Client: My target is lysozyme, an enzyme that cleaves bacterial cell walls. The site consists of several loops and parts of the neighbouring helices, and my binder is a nanobody.

Target sequence: MTNLPTPGVDLIKEFEGCNLRAYPDPLTGGKPITIGWGATKKLDGSNWQLGETITQDEADKLLVTQLEKNYLPPLQKIPSWSDLTTNQKGAILSFSYNLGSNFYNASGFTSISRLLKNPELWSDAKEVERIFSLYCNPGSSVEVGLRRRRIAEAKLWLNHYSVQS

Starting nanobody: QLQLQESGPGLVKPSETLSLTCTVSGGSINSYGIYWGWIRQPPGKGLEWIGHITDDGETYYEPSLENRVTISVDTSKNQFSLKLSSVTAADTAVYYCARYHRGGVLMHRGQGTLVTVSS

Structure prediction before any mutation:
Amino acid sequence: MTNLPTPGVDLIKEFEGCNLRAYPDPLTGGKPITIGWGATKKLDGSNWQLGETITQDEADKLLVTQLEKNYLPPLQKIPSWSDLTTNQKGAILSFSYNLGSNFYNASGFTSISRLLKNPELWSDAKEVERIFSLYCNPGSSVEVGLRRRRIAEAKLWLNHYSVQS
Amino acid sequence: QLQLQESGPGLVKPSETLSLTCTVSGGSINSYGIYWGWIRQPPGKGLEWIGHITDDGETYYEPSLENRVTISVDTSKNQFSLKLSSVTAADTAVYYCARYHRGGVLMHRGQGTLVTVSS
């Protein structure tokens, strides 16, 4: 967690499931064998086997490692990244973890990209909440859950969110 | 916003290869945390998962189809594809491309394309 926005890691944990015993992928019924916060590989790149277990601290290290390796570098290339508060960085980290790492300036992510380019919007509660809420896959079976997550991210951005314990 | 669109022939002869392409618009196919896959719905039946390719490039397929299916990605075109070989009438279905969160959650689905296997 040395370079990661802690509020964002906490928000990810609130919305993602954690399992300390290796389990089969719910979609395939088998491989890739998964553990922790959804890790499909050990830190050394090798595969998990059914029957393996980890501690909570090991699960958290797997998550932090994935975030630092795969998610943080693309975010740090966003020109405004260093100008964001820790909570704002956390909101975007959670957003990126949920919706994919390479969203900035993609044509389906125009509104969140505009938010990141326009600091005058960063304290506009209505606009921030509206923009995050666009990314909830309307009409899908996951819409309600995604909307709840997007609202939590927007509130974290606005310093109006406390991660549930 | 982010959209998935299937394309390919709607009619395939028995024993030939069904080949479909999914064009991703509004987002990058080369993104961590996202899997790209195919599902189908045979007439009068529920949705069946065919397979997916992970953000690390590994492929996973429904065991009953494993020997006939290939899923691949073309990052230069922002597309991914399905090839299903040796088709029979049982492979007639509406085929959907799909975008999954890494935990197996279906996030986006295309509108679907009917593929009929017939002489």

Consultant: All the structures and binding effects here are computed predictions, not laboratory measurements. Numbering runs sequentially along each chain rather than by an antibody scheme. Mutations are always in the binder, and each trial is compared with the reference, the best design so far.

Client: Binder S31 in CDR1 rests on target G100, and binder H101 in CDR3 on target N98. Does S31F with H101G reduce predicted binding?

Consultant: Yes, predicted binding falls sharply, and no reliable complex emerges. Phenylalanine may crowd the target loop, while glycine removes a packing side chain. Either could be responsible.

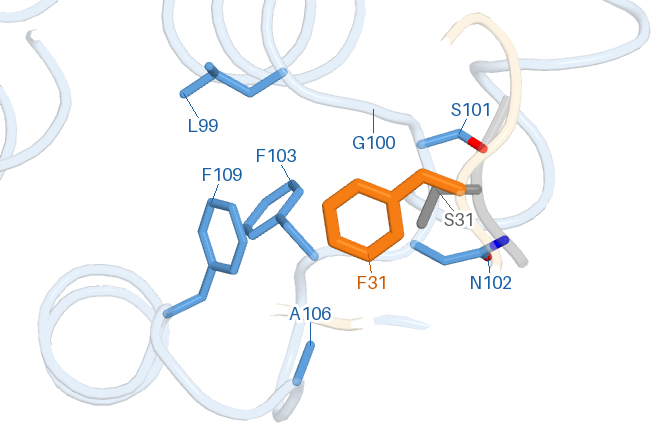
S31F is shown with the old side chain gray, the new one orange, and target residues, including G100, S101 and N102, blue. Only one of the repeated predictions is pictured each time, with dashes for its possible hydrogen bonds; the text counts only contacts that most of the models share.

Client: In CDR1, G26 makes a backbone-to-backbone hydrogen bond with target G108. In CDR3, R102 hydrogen-bonds to target Y71 and Y97 and lies against the latter. Would G26E with R102S be expected to raise or lower binding?

Consultant: Lower it greatly, most likely. The binder has no dependable placement. Serine may be too short to reach those tyrosines, and glutamate may not suit a backbone shape that glycine allows.

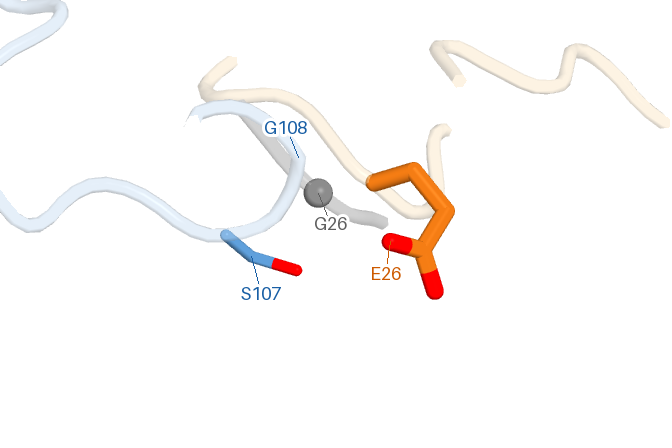
G26E is shown beside target S107 and G108.

Client: The backbone of CDR1's G33 bonds to target Y71, and CDR3's Y100 leans on target L27. Is the G33R, Y100F variant predicted to bind better or worse?

Consultant: Far worse than the reference, by prediction, with its position unresolved. Phenylalanine keeps the aromatic ring, so I suspect the bulky arginine, though the two are not separated.

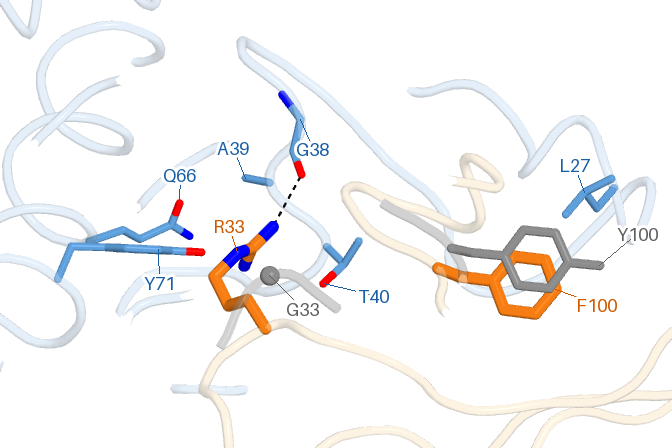
G33R and Y100F appear with target residues including L27 and Y71.

Client: Binder G26 has that backbone bond to target G108, while G103 in CDR3 only grazes target P26. How does G26R with G103A compare?

Consultant: It probably underperforms the reference by a wide margin, and there is no trustworthy structure to explain why. Both mutations replace glycines, which could restrict the shapes these loops adopt.

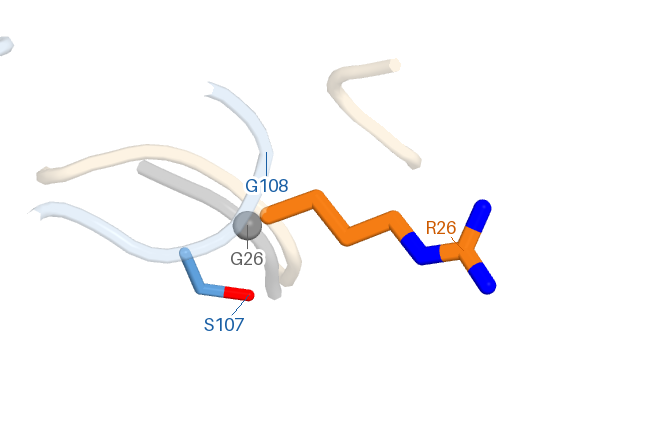
G26R is shown near target S107 and G108.

Client: Y32 in CDR1 sits against target N70, Y71 and S101, and its backbone bonds to the last two. Y60 in CDR2 covers target K31 and P32. Does Y32N with Y60I undermine what the reference does well?

Consultant: Yes, it is predicted to undermine it severely, leaving no convincing binding mode. Replacing two aromatic rings may weaken two separate patches at once.

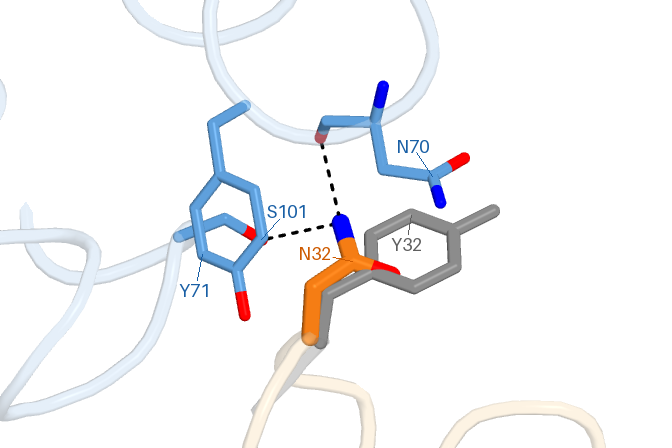
Y32N appears with target N70, Y71 and S101.

Client: M107 in CDR3 touches target L146 and bonds through its backbone to target N137, and binder Y32 faces target N70, Y71 and S101. Tell me if Y32Q with M107V compromises modelled binding.

Consultant: Yes, predicted binding is badly compromised, and the docking is uncertain. Glutamine may be too polar for its patch, or valine too short to replace methionine.

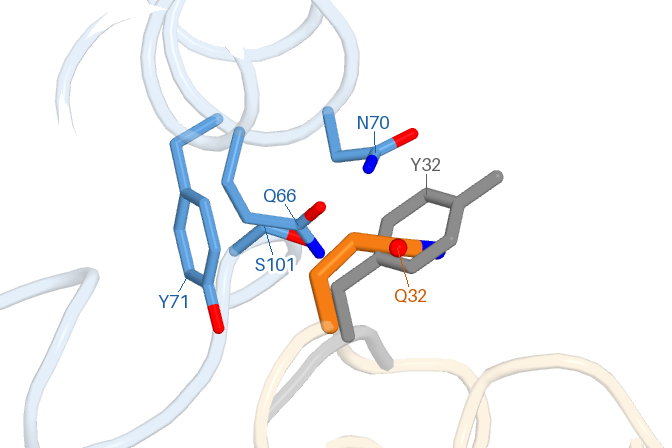
Y32Q is shown with target Q66, N70, Y71 and S101.

Client: Y35 in CDR1 brushes target T40, and R99 in CDR3 hydrogen-bonds to the backbone of target L99. Does Y35N with R99L reduce computed binding?

Consultant: Yes, a large drop is expected, with no settled complex. Leucine's side chain cannot donate arginine's hydrogen bond, a plausible cause, although Y35N may contribute.

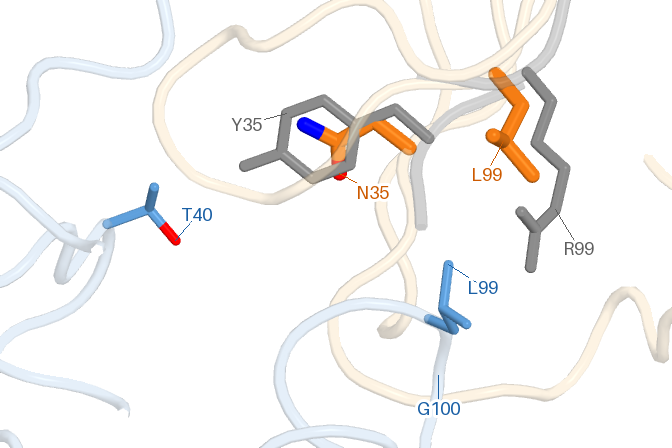
R99L and Y35N appear beside target T40, L99 and G100.

Client: E58 in CDR2 forms a salt bridge with target K41, and binder G103 skims target P26. Would E58Y with G103A raise or lower predicted binding?

Consultant: Most likely lower it a great deal. No arrangement is credible, and the starting design remains the reference. Losing the charge pair could explain it, but G103A also appears in an earlier loss.

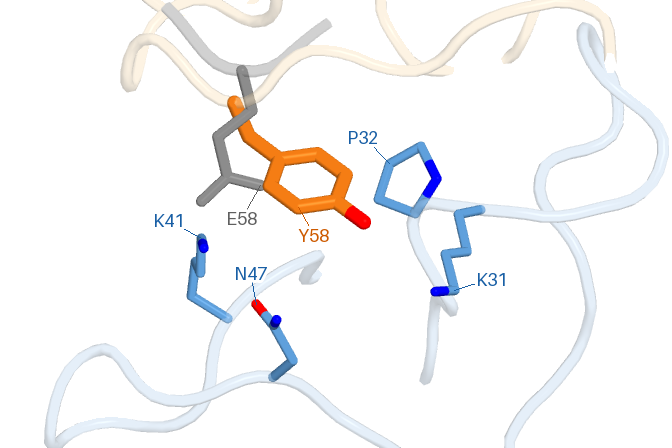
E58Y is shown among target K31, P32, K41 and N47.

Client: Binder H101 rests on target N98, and binder R102 engages target Y71 and Y97. Would the H101N, R102H variant be expected to bind better or worse?

Consultant: Better, the prediction says, so both mutations enter the reference. Binder H102 still bonds to target Y71 and lies against Y97, while binder N101 only brushes target N98. Binder V105 gains contact with target V142, though binder S31 leaves target G100 and binder Y32 loses its backbone bond to target Y71. Histidine may offer a compact way to combine packing and hydrogen bonding, but neither mutation can take sole credit.

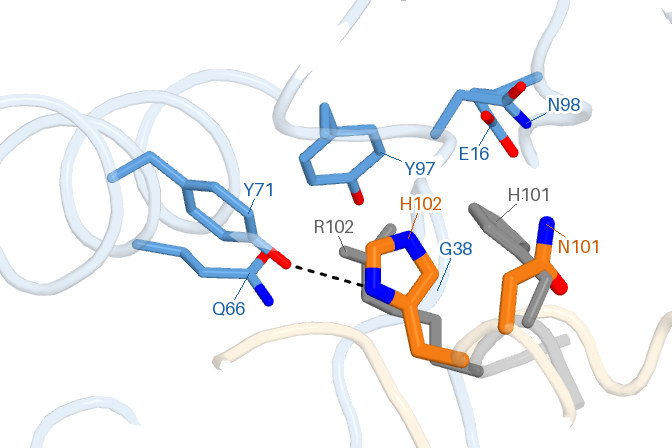
R102H and H101N appear with target residues including Y71, Y97 and N98.

Client: T54 in CDR2 has no consistent target contact, and binder Y60 covers target K31 and P32. Evaluate T54L with Y60H.

Consultant: It probably underperforms the reference. Binder L54 reaches target P32 and binder H60 keeps both of the tyrosine's contacts, but binder H102 loses its bond to target Y71. These contacts don't clearly explain the decline.

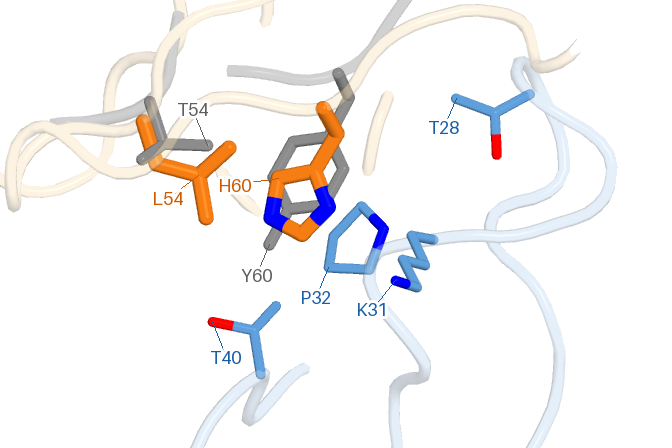
Y60H and T54L are shown with target T28, K31, P32 and T40.

Client: Binder Y32 meets target N70, Y71 and S101, CDR1's I34 lies on target L99 and G100, and binder Y100 on target L27. Do Y32V, I34P and Y100A together undermine the reference?

Consultant: Yes, they weaken modelled binding. Valine keeps the tyrosine's contacts, but proline only skims target G100 and alanine hardly reaches target L27. Binder G33 and H102 also lose their bonds to target Y71. Reduced hydrophobic packing at binder positions 34 and 100 seems the likeliest cost.

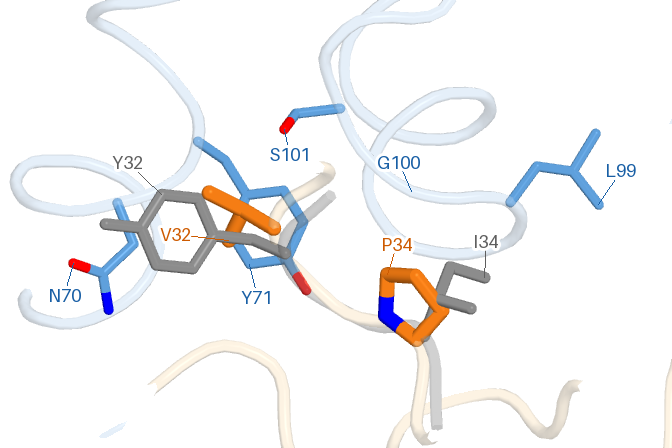
Y32V and I34P appear with target N70, Y71, L99, G100 and S101.

Client: In CDR3, V105 touches target V142, while M107 touches target L146 and bonds by its backbone to target N137. Tell me if V105L with M107F compromises computed binding.

Consultant: Yes, predicted binding is compromised. The old contacts survive, with leucine adding target L146 and phenylalanine adding target N98 and L99, so contacts alone don't explain it. Perhaps these larger shapes fit the hydrophobic patch awkwardly.

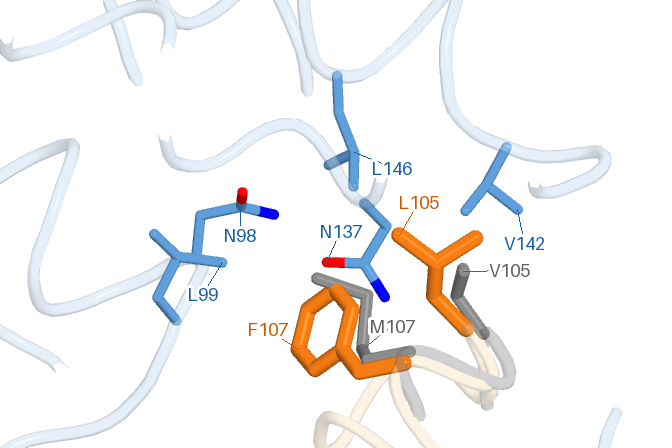
M107F and V105L are shown with target N98, L99, N137, V142 and L146.

Client: Again binder V105 meets target V142, binder M107 meets target L146 and N137, and binder Y60 meets target K31 and P32. Does combining Y60H, V105I and M107L reduce modelled binding?

Consultant: No, it increases predicted binding, and all three carry forward. Histidine keeps the tyrosine's contacts, isoleucine adds target L146, and leucine adds target L99. Binder N101 now bonds to the backbone of target N98, and the backbone of binder L106 to target N137. These aliphatic side chains may seat CDR3 better than the previous pair. Binder H102 loses its bond to target Y71 here too, so that bond appears dispensable.

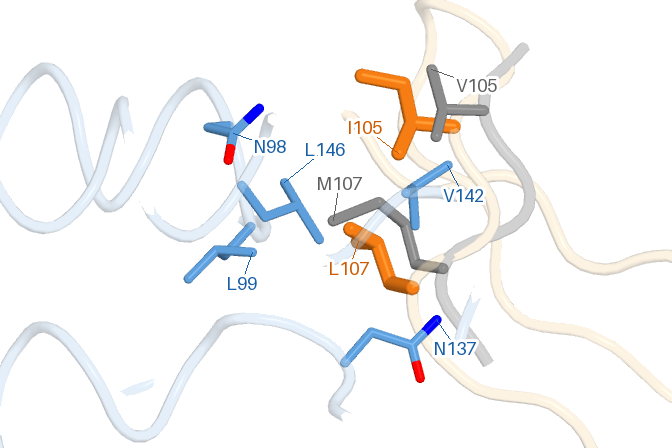
M107L and V105I are shown with target N98, L99, N137, V142 and L146.

Client: Binder Y32 still lies against target N70, Y71 and S101, and binder G33 bonds by its backbone to target Y71. Would Y32H with G33Y be expected to raise or lower binding?

Consultant: Lower it steeply, most likely, with no reliable fit. As with G33R, a large side chain may lack room where glycine sits, though neither is tested alone.

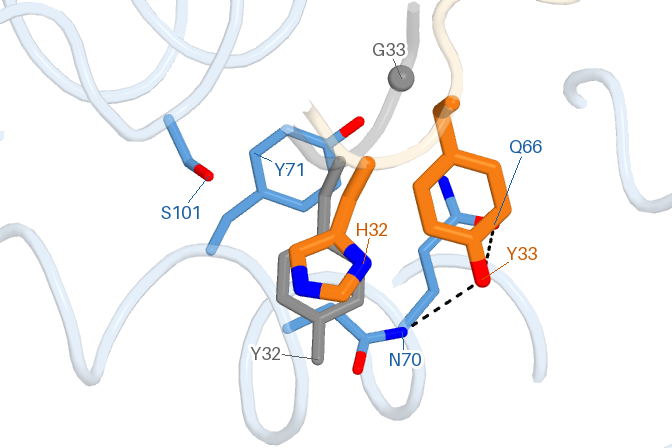
Y32H and G33Y appear beside target Q66, N70, Y71 and S101.

Client: D56 in CDR2 grazes target K41, binder N101 bonds to target N98's backbone, and binder I105 contacts target V142 and L146. Is the D56G, N101L, I105V variant predicted to bind better or worse?

Consultant: Much worse, by prediction, and its placement is unclear. Valine at 105 is tolerated in earlier references, so I suspect leucine's inability to make asparagine's hydrogen bond, or the lost negative charge near target K41.

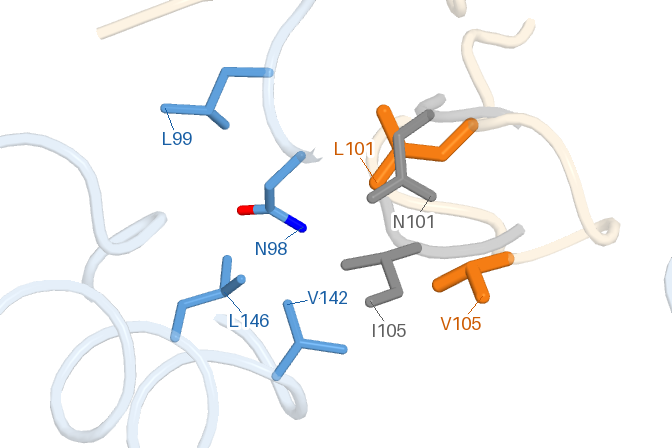
N101L and I105V are shown with target N98, L99, V142 and L146.

Client: Binder S31 now bonds to target S101's backbone, binder R99 bonds to target L99's backbone, and binder D56 brushes target K41. Evaluate S31G, D56S and R99W together.

Consultant: This variant probably falls far short of the reference, and no well-defined complex results. It replaces two side chains that hydrogen-bond to the target backbone and removes an acid near a lysine. Any of these could matter.

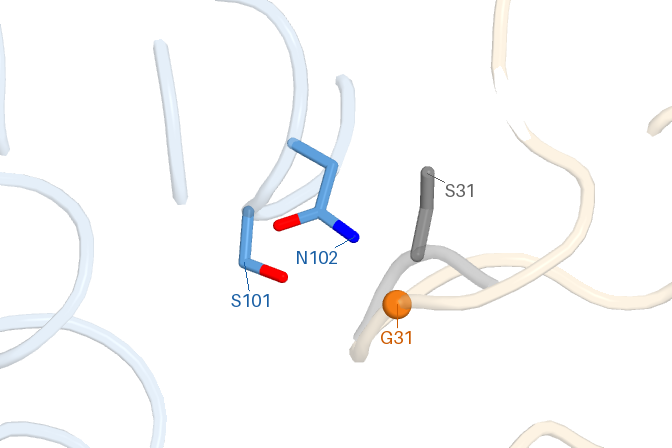
S31G appears beside target S101 and N102.

Client: Binder Y32 contacts target N70, Y71 and S101, while H52 in CDR2 now only skims target T28 and P32. Does Y32V with H52S undermine what the reference does well?

Consultant: No, it is predicted to build on it, and this becomes the reference. Valine preserves the packing and the backbone bonds to target S101, while serine just brushes target T28. Binder Y35 now packs against and bonds to target T40, and binder E58 bonds to target N47. In exchange, binder G33, framework W49 and I105 lose contacts with target Y71, L27 and L146, respectively. Smaller side chains may let the binder settle differently, though their contributions are not separated.

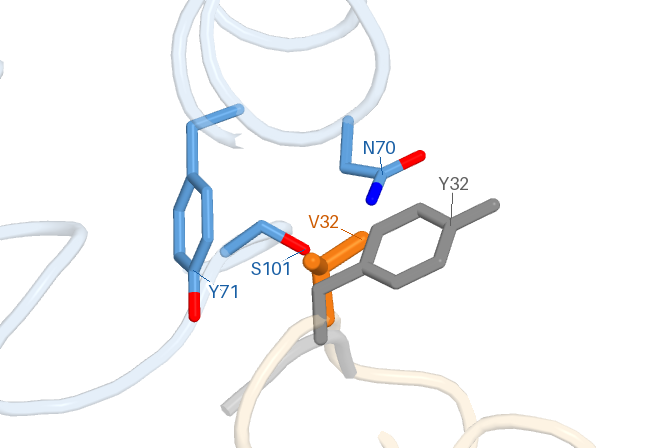
Y32V is shown with target N70, Y71 and S101.

Client: Binder H60 rests on target K31 and P32, and binder I105 on target V142. Tell me if H60P with I105L compromises predicted binding.

Consultant: Yes, computed binding is heavily compromised. Proline contacts target T28 instead. Leucine reaches target V142 and L146, and binder W49 regains target L27, but binder Y35 loses target T40 and binder Y100 loses target T28. Proline may distort CDR2 and shift the interface, although leucine at 105 also features in an earlier loss.

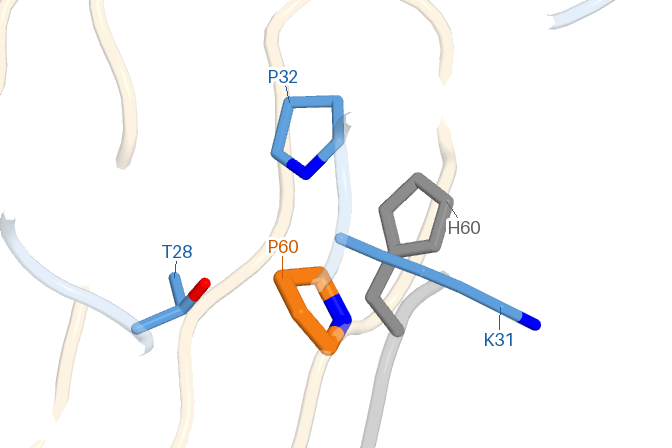
H60P appears with target T28, K31 and P32.

Client: Which design is best overall?

Consultant: The one carrying Y32V, H52S, Y60H, H101N, R102H, V105I and M107L. It is predicted to bind far better than the start, with a confidently modelled interface.

Final sequence: QLQLQESGPGLVKPSETLSLTCTVSGGSINSVGIYWGWIRQPPGKGLEWIGSITDDGETHYEPSLENRVTISVDTSKNQFSLKLSSVTAADTAVYYCARYNHGGILLHRGQGTLVTVSS

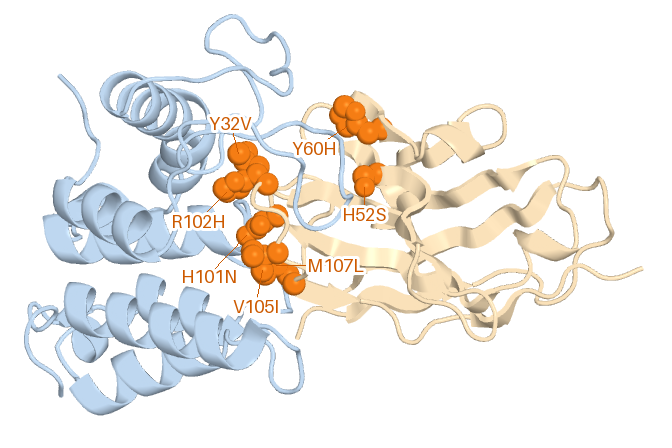
The final complex is shown with the target pale blue, the binder pale orange, and side chains that differ from the start as orange spheres.

Client: What does this target want from a binder?

Consultant: In CDR1, the predictions favor glycines at 26 and 33, S31 and V32 against target S101, hydrophobic I34 over target L99 and G100, and Y35 bonding to target T40. In CDR2, they favor a small serine at 52, acidic D56 and E58, both finally salt-bridged to target K41, and a ring such as H60 over target K31 and P32.

In CDR3, they favor polar side chains that bond to the target backbone: R99 to target L99, N101 to target N98, and H102 to target G38 and Y97. Around these, the binder's aromatic Y100 covers target L27 and T28, and its aliphatic I105 and L107 meet target V142 and L99.

They disfavor variants that replace those glycines, remove the acids or backbone-binding side chains, put proline at 34 or 60, or pair leucine at 105 with phenylalanine at 107. Because the mutations come in groups, each single-position preference is an inference. Good fit appears to matter more for predicted binding than extra contacts.